Mutations in an antibody Fv directed at the molybdopterin synthase sulfur carrier subunit

The target is the molybdopterin synthase sulfur carrier subunit of an Omnitrophica bacterium.

Target sequence: MMKTIRIQYFARLREDRGQSEEEWSTDCRSVKELYAQLQAAHGLSLAPASVRPAVNGAYTTWETELNDRDEVVFIPPVAGG

Starting Fv, numbered sequentially along each chain: VH: QVQLVQSGAELKKPGSSVKVSCKASGYTGTEYSINWVKQAPGQGLEWIGRILVEIGLVHYNQDFKDKATLTVDKSTNTAYMELSSLRSEDTAVYYCARQDETGMEDWGQGTLVTVSS VL: DIQMTQSPSTLSASVGDRVTITCKASENVNSYLSWYQQKPGKAPKLLIYGASSLQTGVPSRFSGSGSGTDFTLTISSLQPDDFATYYCGQGKRIPVTFGQGTKVEVK

A model of the two together, with the target as the first chain:
């Protein structure tokens, strides 16, 4: 099922993508699959182990299922953190 | 362990605003969100929104997006909720609640906001 | 918005009783369902997350079950400390929504 996901990028991932956000149409079922698809498309430099995903403002697991219009953010290591 | 301590009760007139604070202590990171929940007298729980502390990103219940403003000060580990244009229907206890990957696991003691003429 | 409906609204019980509270979601929430306990004048306390995972420090007499739209909180043997109001809450979609509450009171 195709869905539209709003993605936000921070720190290194924002630098990798070249912009801070985008809308992404996908049939990926999980956050993990989404990240893999974005890495392949945009050359994101960080492995999933280095990143914390959050969906709609709550930290979540990589196995979390995506819903249409979800807001997904990938939070890399930040300075001081 | 983790404690969320909220600011004290407020008595407000209609049309004014109020800013409720929620200070986190005993917690060593910023990898969580702070939810805000309203409970009117004798009523159930209503979610206002939450803020991802690490990056300051806010998600609102649409019913509150013109009522509530959520912010956080990472240097003091304090989250804030400002309610604007107060009306009698805003009279309630307001809770903050910390969440990472589970439910809302730690709650503040609540702040009673009373709006009366 | 996902509506959460609890049954019953009020339940009278005695110490030692097995208590069952149900929560029905208006659409599939998978297992993104939590149970909270609230006593008068106190903040809610998380009991169960992920539909069935027991929160640290919560007595094992509490259990949760279900997935999708139908969920159950069970207290295997009610204790005096368990007279309270219980809420379910879903976290699958924003806004986060709660059931209307179930008051468990002394018979």
């Amino acid at each position: 099922m195709m869905k539209t996901i709003r993605i936000q990028y921070f720190a290194r991932l924002r630098e990798d993508r070249g912009q801070s956000e985008e809308e992404w149409s996908t049939d990926c079922r999980s956050v993990k699959e989404l990240y893999a698809q974005l890495q392949a498309a945009h050359g994101l430099s960080l492995a999933p182990a280095s990143v914390r995903p959050a969906v709609n403002g709550a930290y979540t697991t990589w196995e979390t299922e995506l819903n249409d219009r979800d807001e997904v953010v990938f939070i890399p290591p930040v300075a001081g953190g | 362990q983790v404690q969320l301590v909220q600011s004290g009760a407020e008595l407000k007139k209609p049309g004014s605003s109020v800013k409720v604070s929620c200070k986190a202590s005993g917690y060593t990171g910023t990898e969580y969100s702070i939810n805000w929940v309203k409970q009117a007298p004798g009523q159930g729980l209503e979610w206002i929104g939450r803020i991802l502390v690490e990056i300051g990103l806010v998600h609102y219940n649409q019913d509150f997006k013109d009522k509530a403003t959520l912010t956080v000060d990472k240097s003091t580990n304090t989250a804030y909720m400002e309610l604007s244009s107060l009306r009698s229907e805003d009279t309630a206890v307001y809770y903050c609640a910390r969440q990472d990957e589970t439910g809302m696991e730690d709650w503040g003691q609540g702040t009673l906001v009373t709006v009366s003429s | 918005d996902i509506q959460m409906t609890q049954s019953p609204s009020t339940l009278s019980a005695s110490v030692g009783d097995r208590v069952t509270i149900t929560c029905k979601a208006s659409e599939n929430v998978n297992s993104y369902l939590s149970w909270y306990q609230q006593k008068p004048g106190k903040a809610p306390k998380l009991l169960i997350y992920g539909a069935s995972s027991l929160q640290t420090g919560v007595p094992s007499r509490f259990s949760g079950s279900g997935s999708g739209t139908d969920f159950t909180l069970t207290i295997s043997s009610l204790q005096p400390d368990d007279f309270a109001t219980y809420y379910c809450g879903q976290g699958k979609r924003i806004p986060v929504t709660f059931g209307q509450g179930t008051k468990v009171e002394v018979k």

All structures and outcomes described here come from computation, and none from measurement.

(1) With light Lys92Val in CDR-L3, predicted binding is stronger than for the starting design. The lysine only grazes target Asn56 and Asn67, whereas the valine forms a backbone hydrogen bond to Asn56. Losing the long, charged side chain may help the loop settle there. Although heavy Ile55 loses contact with target Val73, this variant becomes the running best.

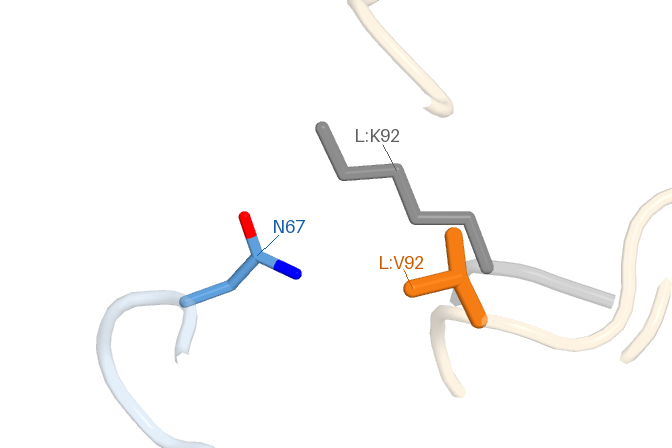
Light Lys92Val near target Asn67, with the old side chain in gray, the new one in orange and target residues in blue. Throughout, dashed lines are the polar contacts of just the one model drawn; the text counts only contacts that most of the models share.

(2) Heavy Ile34Met/light Tyr32Ser/light Gln55His, in CDR-H1, CDR-L1 and CDR-L2 respectively, scores above the running best, and all three mutations are carried forward. Heavy 34 and light 55 make no lasting target contact before or after. The serine gives up the tyrosine's packing against target Thr64, and light Asn30 loses its hydrogen bond to target Glu65. These losses do not explain the gain, and no single mutation can be credited.

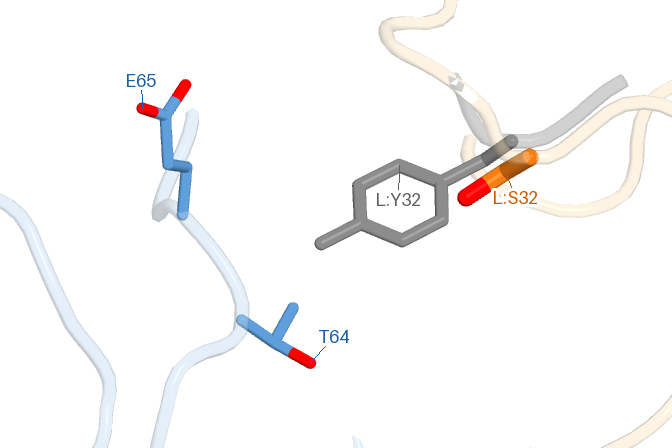
Light Tyr32Ser beside target Thr64 and Glu65.

(3) Heavy Arg50Lys, in CDR-H2, is predicted to bind far worse than the running best. The arginine hydrogen-bonds to the backbone of target Asn56 and Gly57 and lies against Gly57 and Ala58. Lysine loses the Gly57 bond and the Ala58 contact, and heavy Leu52 leaves target Ala54. Since the charge is unchanged, the loop probably needs arginine's broad, flat guanidinium group, which can bridge neighboring carbonyls.

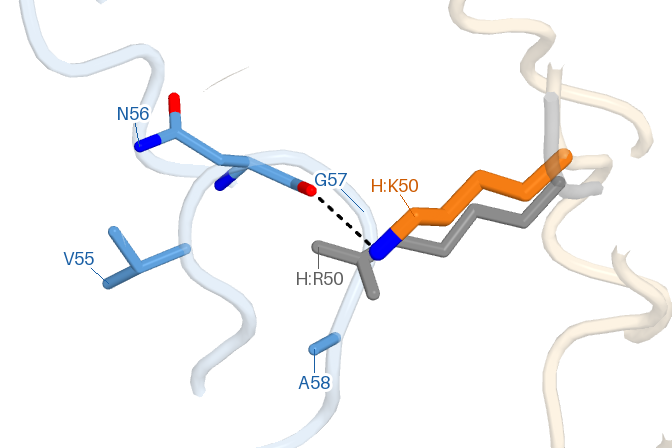
Heavy Arg50Lys with target Val55, Asn56, Gly57 and Ala58.

(4) Heavy Tyr32Gly, in CDR-H1, is expected to be a weaker binder than the running best. Either residue only brushes target Tyr59, but other contacts disappear: heavy Glu31 against Tyr59, heavy Leu52 against target Ala54, and the bond from heavy Arg50 to target Gly57. The tyrosine may therefore support the surrounding binding loops.

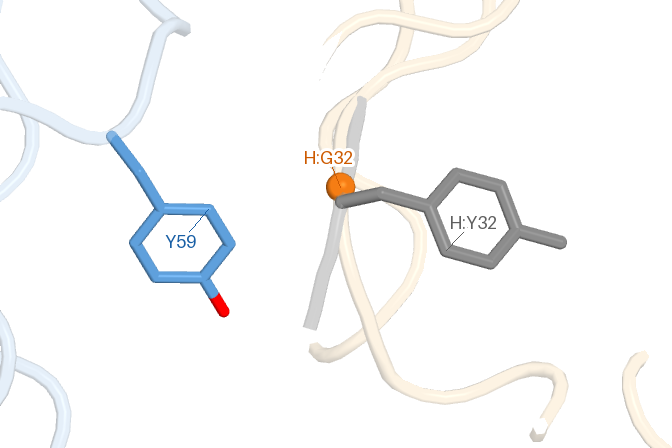
Heavy Tyr32Gly near target Tyr59.

(5) Light Ile94Asp, in CDR-L3, is predicted to be strongly deleterious. The isoleucine rests against target Asn56, and with aspartate the complex cannot be modelled reliably. A plausible cause is the cost of burying a carboxylate where a nonpolar side chain sat.

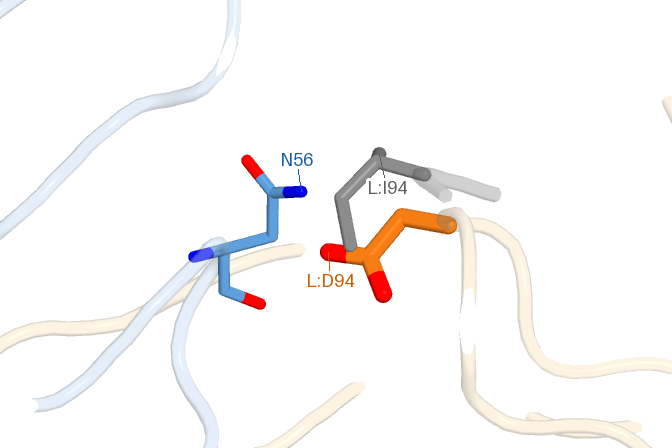
Light Ile94Asp beside target Asn56.

(6) Heavy Tyr32Arg scores far below the running best. Contact with target Tyr59 remains marginal. Heavy Glu31 gains packing against target Arg52, while heavy Glu101 loses it against target Thr60. These shifts hardly account for so large a drop, though a flexible cation may be a poor substitute for the ring, especially near a positively charged patch of the target.

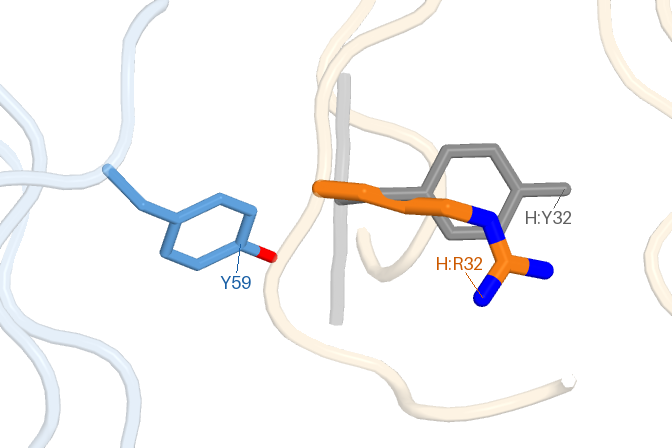
Heavy Tyr32Arg near target Tyr59.

(7) Heavy Asp100Val, in CDR-H3, is predicted to be neutral and is not adopted. Both side chains just reach target Tyr59. The adjacent heavy Glu101 loses its salt bridge to target Arg52 and its contact with Thr60, suggesting that these interactions are dispensable or that their loss is offset.

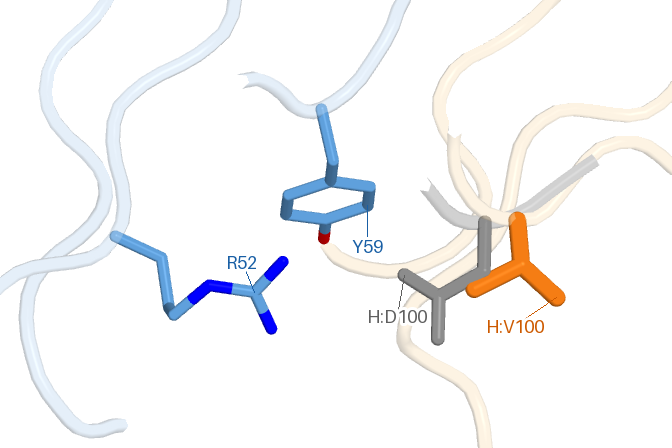
Heavy Asp100Val with target Arg52 and Tyr59.

(8) For heavy Leu52Tyr/heavy Leu57Ser/light Asn30Asp, predicted binding is much weaker, and no dependable pose emerges. In the running best, CDR-H2 sets Leu52 against target Ala54, Gly57, Tyr59 and Ile75, and Leu57 against Gln8, while light Asn30 skims target Glu65. Tyrosine could crowd the first site, serine could leave a gap, and aspartate could repel the glutamate, but these effects cannot be separated.

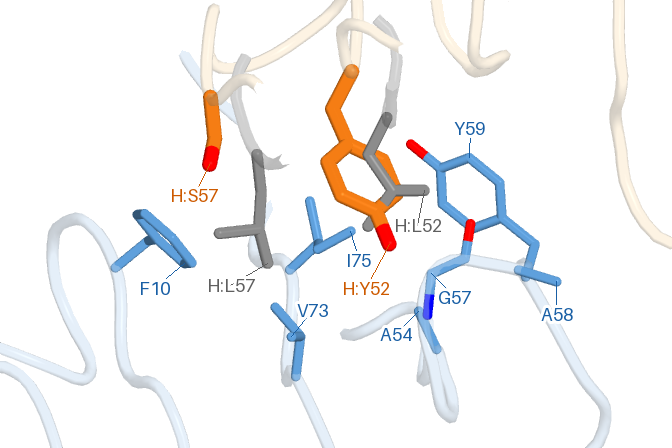
Heavy Leu52Tyr/Leu57Ser with target Phe10, Ala54, Gly57, Ala58, Tyr59, Val73 and Ile75.

(9) Heavy Leu57Tyr/light Arg93Leu/light Ile94Phe is expected to be a much weaker binder than the running best. Heavy Tyr57 keeps the contact with target Gln8 and adds Val73, which heavy Leu52 now also reaches. In CDR-L3, Leu93 grazes target Asp70 as well as Asn56 and Asn67, and Phe94 still meets Asn56. The contacts leave the decline unexplained, although the larger rings or the lost positive charge might contribute.

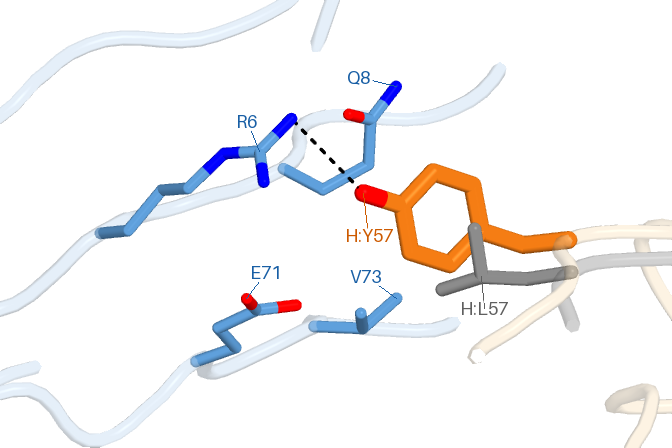
Heavy Leu57Tyr with target Arg6, Gln8, Glu71 and Val73.

(10) Heavy Glu105Pro/light Asn30Gln/light Val92Lys is predicted to bind worse than the running best. Heavy 105, in CDR-H3, has no stable target contact in either form. Light Gln30 hydrogen-bonds to target Glu65, and light Lys92 trades the backbone bond to target Asn56 for bonding and packing with Asn67. Light Arg93 gains a bond to the target Asp68 backbone and heavy Gln99 meets target Ala58, while heavy Glu101 leaves Thr60. The added polar contacts bring no net benefit. Restoring lysine may be costly, consistent with variant 1, but the proline could also distort its loop.

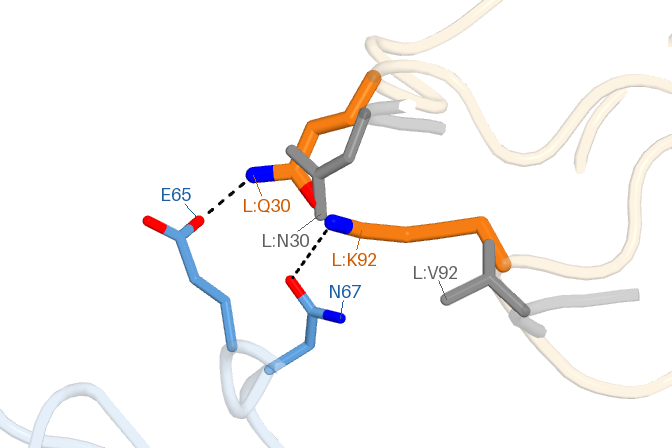
Light Val92Lys/Asn30Gln beside target Glu65 and Asn67.

(11) Light Val92Gly scores about level with the running best, so valine stays. Glycine preserves the backbone hydrogen bond to target Asn56. Taken with the lysine variants, this suggests that the position contributes through its main chain and needs little from its side chain.

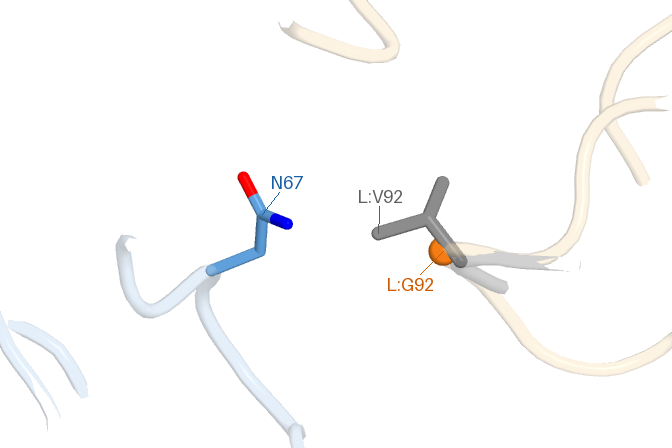
Light Val92Gly near target Asn67.

(12) With heavy Tyr32Trp, predicted binding is weaker than for the running best. Tryptophan, like tyrosine, scarcely reaches target Tyr59, and the only contact gained is heavy Glu31 packing against target Arg52. Because glycine, arginine and a larger ring all fall short, tyrosine's particular shape probably suits this part of CDR-H1.

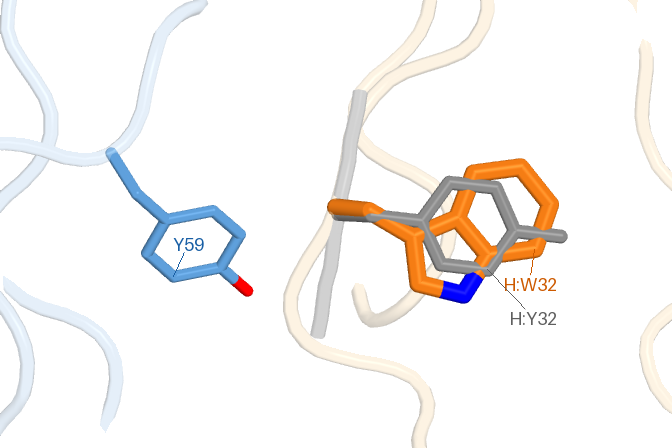
Heavy Tyr32Trp near target Tyr59.

(13) Heavy Leu52Ile, in CDR-H2, is predicted to be beneficial and becomes the running best. Isoleucine stays against target Gly57 and Tyr59 but gives up Ala54 and Ile75, so the gain does not come from wider contact. Its β-branched side chain may fit more comfortably or steady the loop while remaining hydrophobic.

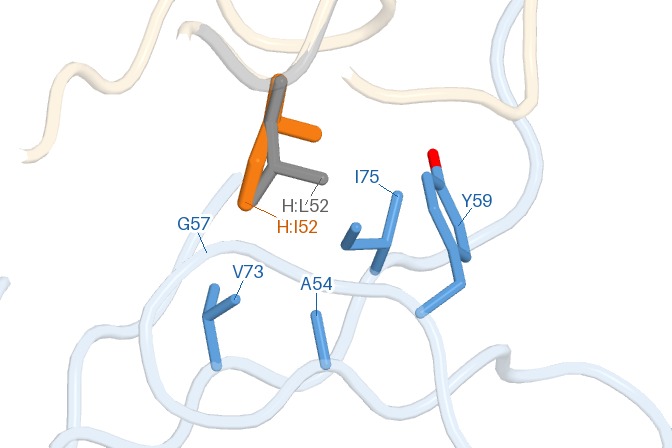
Heavy Leu52Ile with target Ala54, Gly57, Tyr59, Val73 and Ile75.

(14) Heavy Ser33Asn/Arg50Tyr/Ile55Phe scores far below the new running best and yields no reliable complex. The mutations replace Ser33 of CDR-H1, which hydrogen-bonds to the target Gly57 backbone, Arg50, which grips the same loop, and Ile55 of CDR-H2, which nestles against target Phe10, Val73 and Ile75. Variant 3 makes the loss of arginine a likely contributor, though the other larger side chains may also fit poorly.

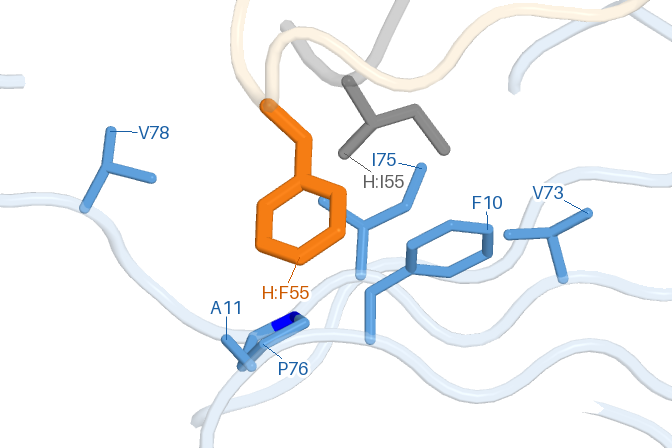
Heavy Ile55Phe with target Phe10, Ala11, Val73, Ile75, Pro76 and Val78.

(15) Heavy Ser33Arg/Ile52Val/Asp100Gly is predicted to bind much worse than the running best, again without a trustworthy pose. Arginine may be too large to replace the serine at the target Gly57 backbone. Valine offers less surface to Gly57 and Tyr59, and glycine, replacing an aspartate that only skims Tyr59, could loosen CDR-H3. Their individual effects are unknown.

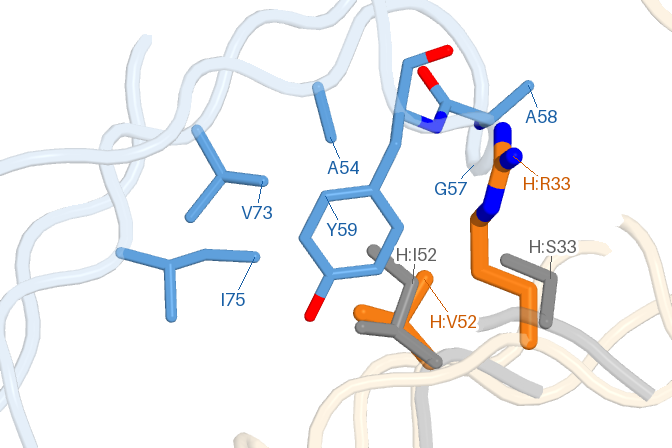
Heavy Ser33Arg/Ile52Val laid onto the earlier design's pose, with target Ala54, Gly57, Ala58, Tyr59, Val73 and Ile75.

(16) Heavy Thr30Phe/heavy Tyr32Asp/light Ile94Thr is expected to be a far weaker binder than the running best. In CDR-H1, Phe30 loses the threonine's faint contact with target Tyr59, while Asp32 still brushes it. Light Thr94 remains against target Asn56, but heavy Ile55 leaves target Val73. The contacts change little for such a decline, and although heavy 32 and light 94 are both sensitive in single mutants, neither is isolated here.

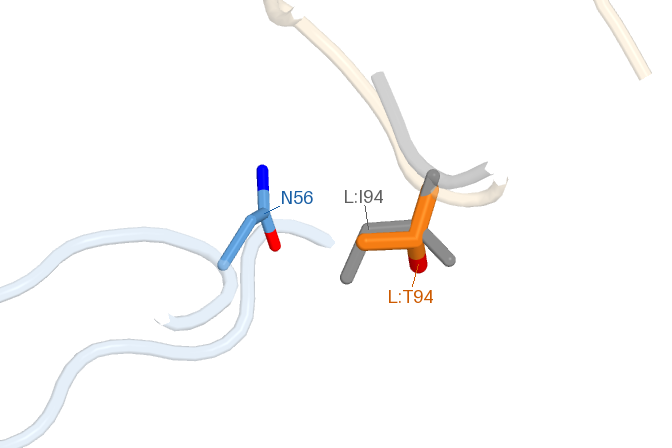
Light Ile94Thr beside target Asn56.

The best design overall is variant 13, which carries heavy Ile34Met/Leu52Ile and light Tyr32Ser/Gln55His/Lys92Val. It is predicted to bind far better than the starting design, and its interface is modelled with confidence.

Final sequence: VH: QVQLVQSGAELKKPGSSVKVSCKASGYTGTEYSMNWVKQAPGQGLEWIGRIIVEIGLVHYNQDFKDKATLTVDKSTNTAYMELSSLRSEDTAVYYCARQDETGMEDWGQGTLVTVSS VL: DIQMTQSPSTLSASVGDRVTITCKASENVNSSLSWYQQKPGKAPKLLIYGASSLHTGVPSRFSGSGSGTDFTLTISSLQPDDFATYYCGQGVRIPVTFGQGTKVEVK

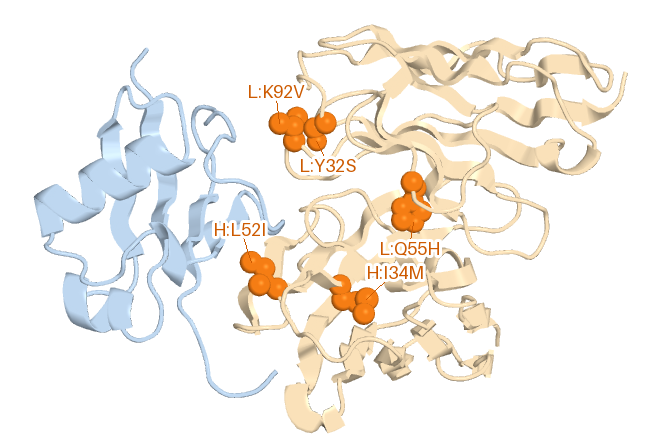
The final complex, with the target in pale blue, the binder in pale orange and side chains that differ from the start as orange spheres.

The predictions favor a binder that closely holds the target loop from Asn56 to Tyr59. Heavy Arg50 and the small, polar heavy Ser33 bond to its backbone, as does the main chain of light 92, where valine or glycine serves. Aliphatic side chains at heavy 52 and light 94 lie against the loop, with isoleucine the preferred choice among those tried.

Around this core, heavy Ile55 and Leu57 cover the strand face at target Gln8, Val73 and Ile75, with Ile55 also reaching Phe10. Heavy His59 meets target Asn56 and Gly57 and bonds to Glu71, and heavy Glu54 lies against target Val78. Heavy Glu31 and Glu101 pair with target Arg52, although the Glu101 bridge appears expendable. Several of these positions are never varied alone, so the case for them rests mainly on modelled contacts.

The predictions argue against lysine at heavy 50 or light 92, aspartate at light 94, and replacing heavy Tyr32, despite its slight contact. Combinations that put aromatic rings into CDR-H2 or enlarge heavy Ser33 also fare poorly. Overall, they favor compact side chains and preserved backbone hydrogen bonds at the Asn56 loop over additional peripheral contacts.